# Editing a minibinder against a PqqD family protein

Target, a PqqD family protein from unclassified Candidatus Latescibacteria (possibly one domain of it): MLRKKIRISREQMLGSRPVRNQVLEWKRKDNKVLIVFRRKQSKSIGFLSKIFHIPEKKVVELDSLGARVWQMCDGQHTVEKMIEALVAENKLEYKEAEVALVQFLKTLAQKRMIAFQVPTQRPRKFESAEDK

Starting design, a 72-residue minibinder: QIYRYIFRIKIYTDDGEEEFDEDDLDDFLGSFLSEDQLAKWAKLNPSAYEVLDPMIDAMDEYLKEYEKELKQ

The predicted pose of the binder on its target:
């Protein structure tokens, strides 16, 4: 018996709320965002980094548009509202902003930098007490 | 393609500034997030984490449909 796979519709995607991975350290610098990635904590990796001079951290810098999006990934903005904000603030056509944002969010999600809160609609419970 | 230029990303290491493509970022982040960090994140937001891959699939399907429209 095959397990039913979770499937997300386009409407659910646009109504979802991106949320930053809170394990990540980041800060704002001017109109940009710096996200700090520290090397995986492992004795074997720590040993190799001393021998091969492997970097202990990397910093990902997002430009002004990416920084704006990153800050909106606070669980309080739907993807659709984020598109609207980009359109209003940057004189972009809606479709242009929509495609660019979806592509950017997919990249962040693939890198585990964000996740998504998807609104679920639970069926309303019937009021059995009222039937009495 | 063309939409990548709207959101620009730079990576800084011991050797300084680098521009990157998405494949380089995947390799870099995969080596810098520990199993403990990923497990902690998944425990902090289990419902959001559970739908993460399905959401990536939905976004990928959306983008593929758009790319088809551009080639016509």

The site included the target's strand K57–L62, its helix around V99–K111, and a surface formed by I8, M13 and F116. The binder's first strand paired with the target strand, while its fourth helix lay across the target helix and the neighbouring surface.

All structures and outcomes here were computed, and none were measured. Each mutant was compared with the parent sequence, meaning the best design up to that point. Edited positions always belong to the binder.

## L33H and Y62Q

With L33H and Y62Q, computed binding was essentially unchanged, and the parent sequence stayed. H33 exchanged target R112 for F37. Q62 kept target R10 and M13 but lost the tyrosine's other packing and its hydrogen bond to E98. Binder Y66 took over that bond, perhaps compensating.

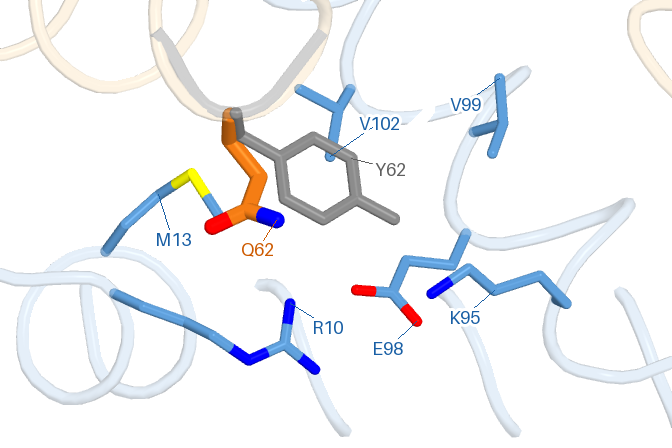
Y62Q near target R10, M13 and E98, with the old side chain gray, the new one orange and target residues blue. In every panel, a dashed line is a polar contact in that particular model; the text follows the consensus of the predictions, so the two can differ.

## R8H and F32M

R8H with F32M had no clear predicted effect, and neither was kept. H8 preserved the backbone pairing with target D63, which needs no particular side chain. M32 still touched target F37 and K58 but no longer reached R38, R39 or K57.

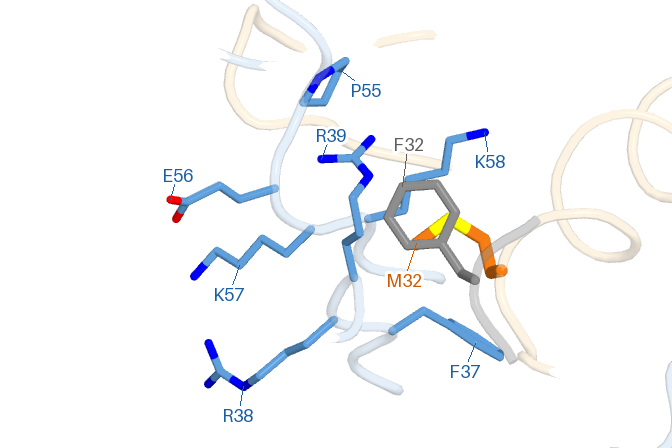
F32M beside target F37, R38, R39 and K58.

## I11W, L38D, M55V and D60E

Predicted affinity held level for I11W, L38D, M55V and D60E, so the parent sequence remained. W11 shifted from target K58 to V60, D38 only grazed target R112, and the shorter V55 lost target M13. E60 replaced a salt bridge to target K106 with packing there and a hydrogen bond to Q110.

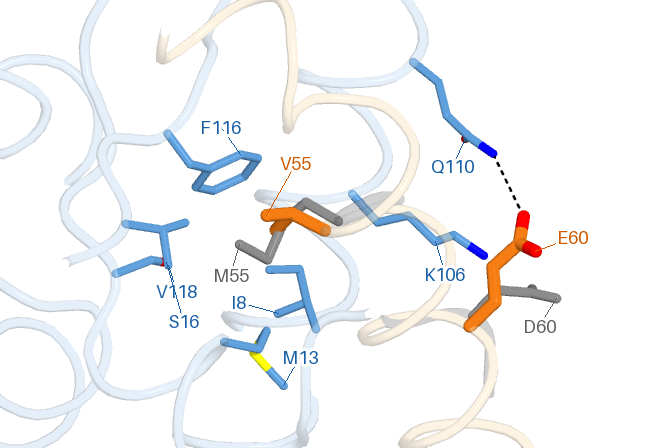
M55V and D60E with target I8, M13, F116, K106 and Q110.

## Y3L and F32E

The Y3L and F32E mutant was predicted to bind about as tightly as the parent sequence and was set aside. L3 lost most of the packing on target V99 and A100. E32 gave up broad aromatic contact but formed a salt bridge with target K58, suggesting that this basic patch accepts either chemistry.

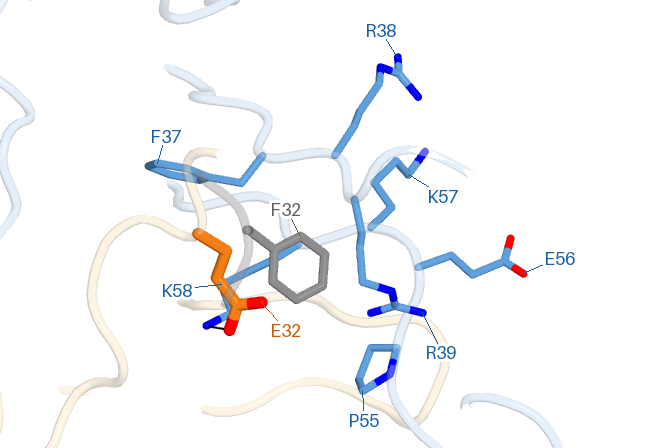
F32E near target F37, R39, K57 and K58.

## I6G, Y12M, F28Q and L29W

Together, I6G, Y12M, F28Q and L29W left computed binding about where it was, and none was retained. G6 and Q28 made little or no contact, while W29 reached target V60, K111 and M113. M12 lost a hydrogen bond to target E61 but kept the backbone pairing with V59.

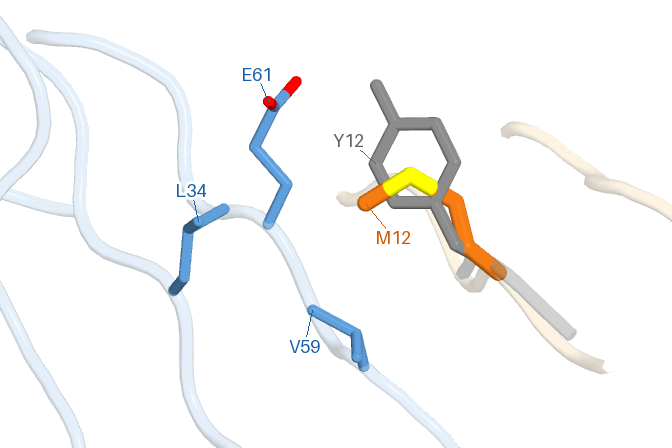
Y12M alongside target V59 and E61.

## I6F, F7Y, M59E and Y62D

For I6F, F7Y, M59E and Y62D, the predicted effect was strongly negative, and the mutant was dropped. No reliable complex emerged, so the new contacts were unknown. M59E put a charge where methionine had packed on target M13, V102, L105 and F116, and Y62D put an acid near target E98. Either could be costly, as could enlarging binder residues 6 and 7, but no edit was isolated.

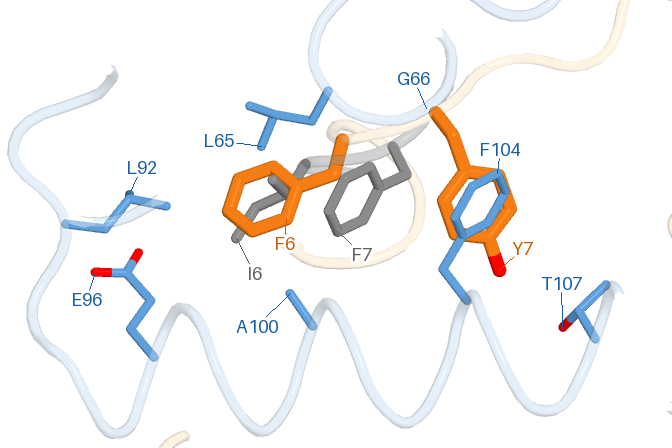
I6F and F7Y with target L65, G66, A100 and F104.

## E22T, F28L, L33N and M59L

E22T, F28L, L33N and M59L made little difference to predicted affinity and were not carried forward. T22 only brushed target T107, L28 made a backbone hydrogen bond to target K58, and N33 moved to target F37. L59 kept the methionine's partners except target L105, consistent with a position suited to hydrophobic side chains.

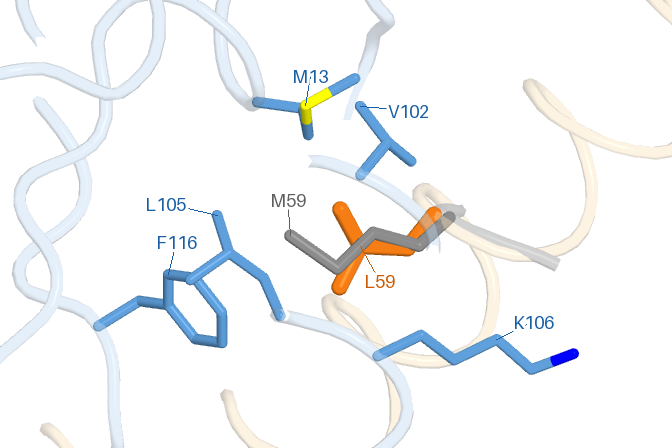
M59L among target M13, V102, L105 and F116.

## F7G and M55Q

With F7G and M55Q, the design was expected to be a comparable binder, and the parent sequence stood. Glycine gave up the ring's packing on target L65, V69, F104 and their neighbours, although binder I6 now reached F104 and may have partly filled in. Q55 retained target M13 and F116 and hydrogen-bonded to S16.

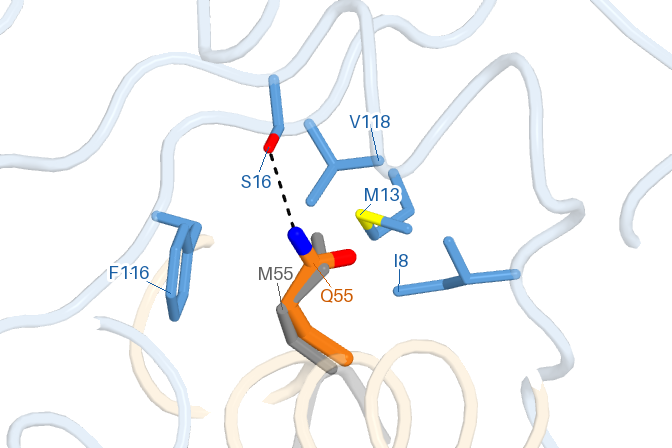
M55Q near target M13, S16 and F116.

## Y3M and E50D

The predicted effect of Y3M and E50D was neutral, and both were left behind. M3 packed on target E96 in place of V99 and A100, and the shorter D50 lost touch with target I6. Neither original contact seemed essential.

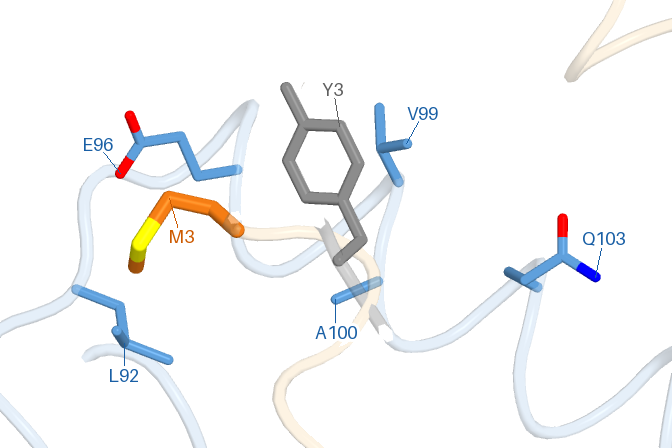
Y3M beside target E96, V99 and A100.

## W41F and N45Y

Computed binding hardly moved with W41F and N45Y, so the parent sequence continued. F41 kept target N21, I114 and A115, exchanging R112 for R20. Where asparagine had made no lasting contact, Y45 packed on target V19 and hydrogen-bonded to Q22. Hydrogen bonds lost to target D63 and E61 may have offset this.

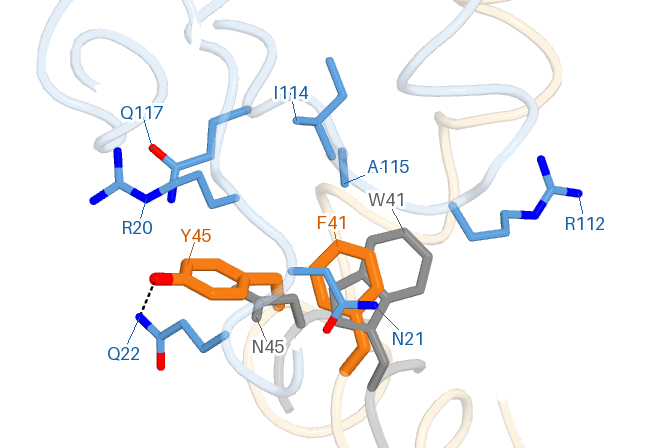
W41F and N45Y with target R20, N21, Q22 and I114.

## D14E, L44K, N45Y and A58E

Predicted affinity was higher with D14E, L44K, N45Y and A58E, and this mutant became the parent sequence. Alanine 58 had touched only target I8, whereas E58 also packed on S9, R10 and M13 and formed a salt bridge with R10. The longer E14 hydrogen-bonded to the backbone of target E56. Y45 packed on target Q22, from which K44 largely withdrew. The salt bridge was a plausible contributor, but the gain belonged to the set.

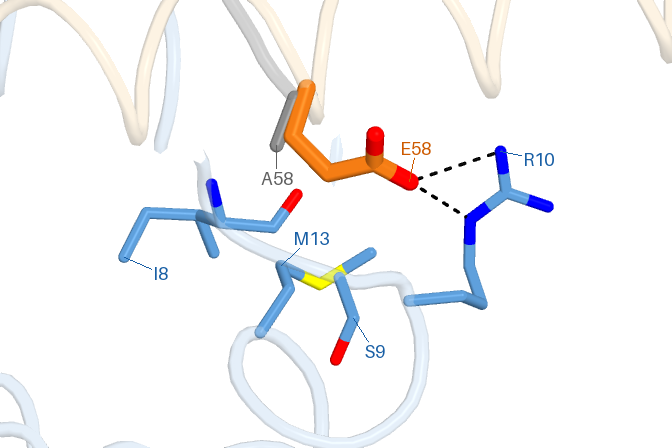
A58E against target I8, S9, R10 and M13.

## R8K and W41F

The R8K and W41F mutant was predicted to bind more tightly and became the new parent sequence. K8 kept the backbone pairing with target D63 and regained packing and a further hydrogen bond there. F41 again exchanged target R112 for R20, while binder A48 reached target F116. W41F had been part of a neutral pair earlier, so the gain may have depended on R8K or on the changed background.

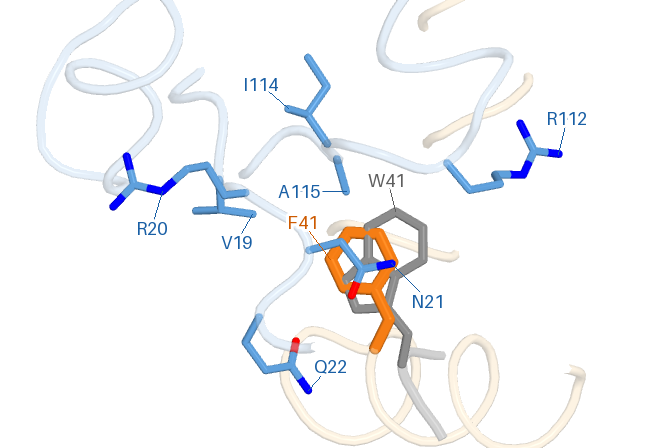
W41F among target R20, N21, R112, I114 and A115.

## I11S and Y45I

Computed binding went down with I11S and Y45I, and the parent sequence was kept. S11 touched target V60 instead of K58, and I45 nearly lost the tyrosine's packing on target V19. Tryptophan at binder position 11 had made the same shift without penalty, so serine's small, polar side chain or the missing ring at 45 seemed likelier causes.

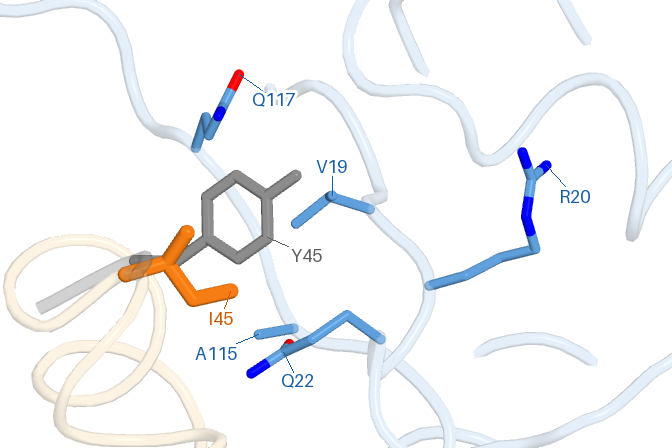
Y45I near target V19, Q22 and A115.

## I11V and D26L

I11V and D26L gave a similar predicted affinity and were not adopted. V11 packed on target K58 as isoleucine had, and both are branched residues suited to strands. Binder position 26 had no stable target contact before or after.

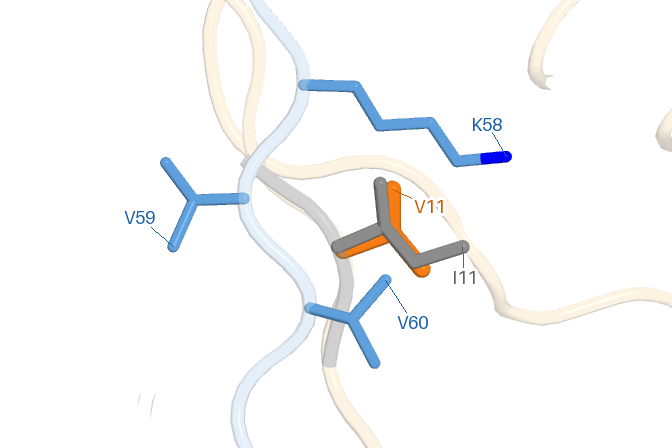
I11V beside target K58, V59 and V60.

## Y3E, E14I, D53N and D60N

With Y3E, E14I, D53N and D60N, the design was expected to be a much weaker binder and was discarded. Its placement on the target was too uncertain to read contacts. The edits removed the charges that paired with target R112 and K106, replaced the hydrogen-bonding E14, and put an acid where tyrosine had packed on target A100. D60E had lost the K106 bridge without penalty, so that loss alone seemed an insufficient explanation.

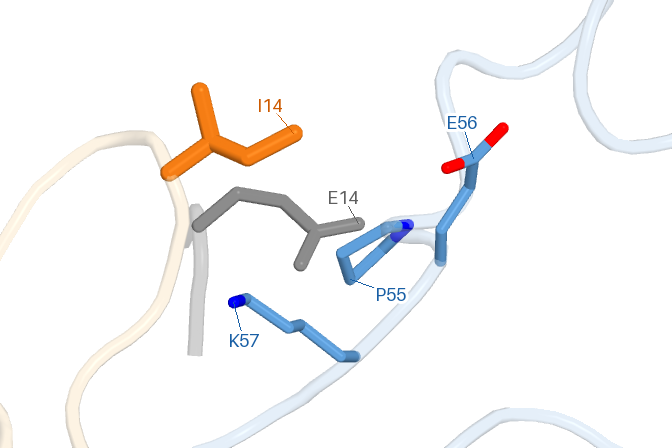
E14I next to target P55, E56 and K57.

## F7L, K40R, E58D and E65D

No clear change in computed binding followed F7L, K40R, E58D and E65D, and the parent sequence stayed. L7 still packed on target L65, A100 and F104, and R40 kept the lysine's contacts. Both shortened acids lost their salt bridges to target R10, but D58 paired with target R7 instead, possibly compensating.

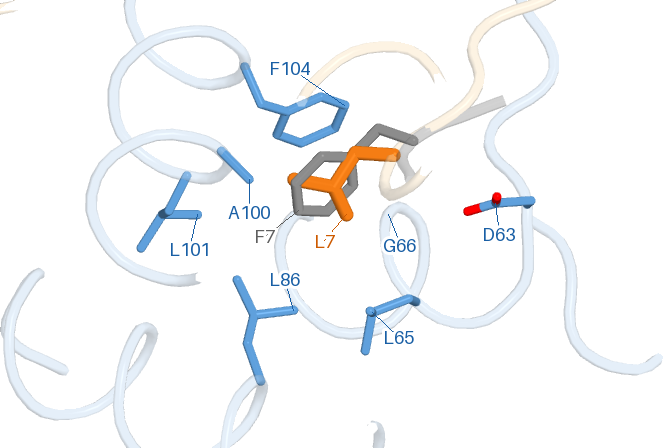
F7L among target L65, L86, A100 and F104.

## F28Y and Q37E

F28Y and Q37E were neutral in predicted effect and were not kept. Neither ring at binder position 28 contacted the target consistently. E37 stayed on target V23 and added a salt bridge to target K40, with no evident benefit.

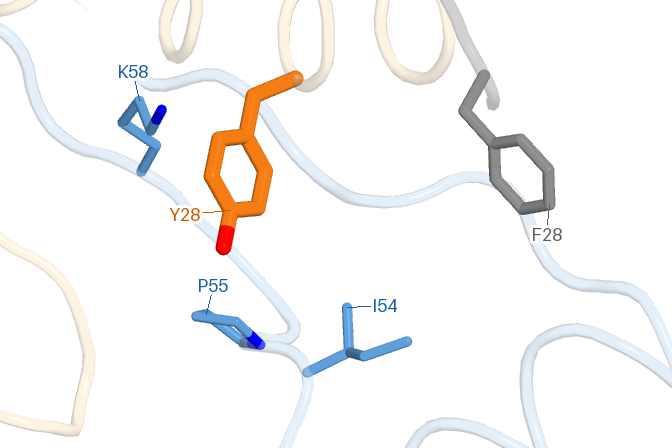
F28Y near target I54, P55 and K58, with the old binder laid onto the new pose.

## The final design

The best design carried R8K, D14E, W41F, L44K, N45Y and A58E. Its modelled interface was confident, and its predicted affinity was higher than that of the starting design.

Final sequence: QIYRYIFKIKIYTEDGEEEFDEDDLDDFLGSFLSEDQLAKFAKKYPSAYEVLDPMIDEMDEYLKEYEKELKQ

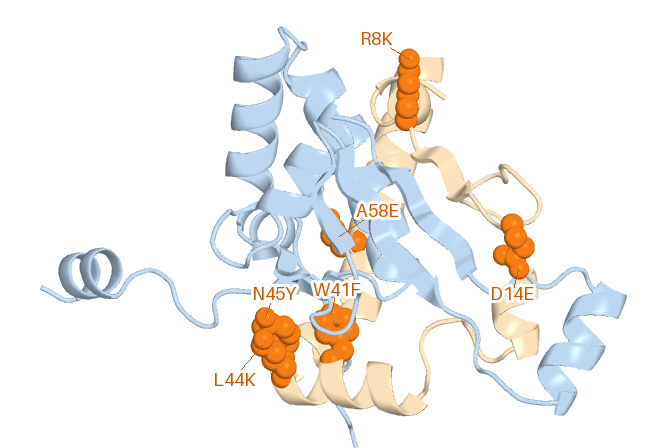
The whole final complex, with the target pale blue, the binder pale orange and side chains that differ from the start as orange spheres.

## What this target wants from a binder

The predictions favored a binder strand, around positions 8–12, paired through its backbone with target V59, E61 and D63. They also favored a helix presenting hydrophobic binder residues L52, M55, I56, M59 and L63 to target M13, V102, A109 and F116. Acids at binder positions 53, 58 and 60 bordered this face and met target R112, R10 and K106.

The best model also had lysine at binder position 8, glutamate at 14, and aromatic rings at 41 and 45 against target V19–N21, I114 and A115. Binder F7, F32 and Y62 packed broadly, yet each could be replaced in some combination without a predicted loss.

The predictions argued against combining charges at binder positions 59 and 62 with larger residues at 6 and 7, against removing the acids at 14, 53 and 60 while adding one at 3, and against pairing serine at 11 with isoleucine at 45. Because every mutant carried several edits, these preferences apply to combinations more securely than to single residues.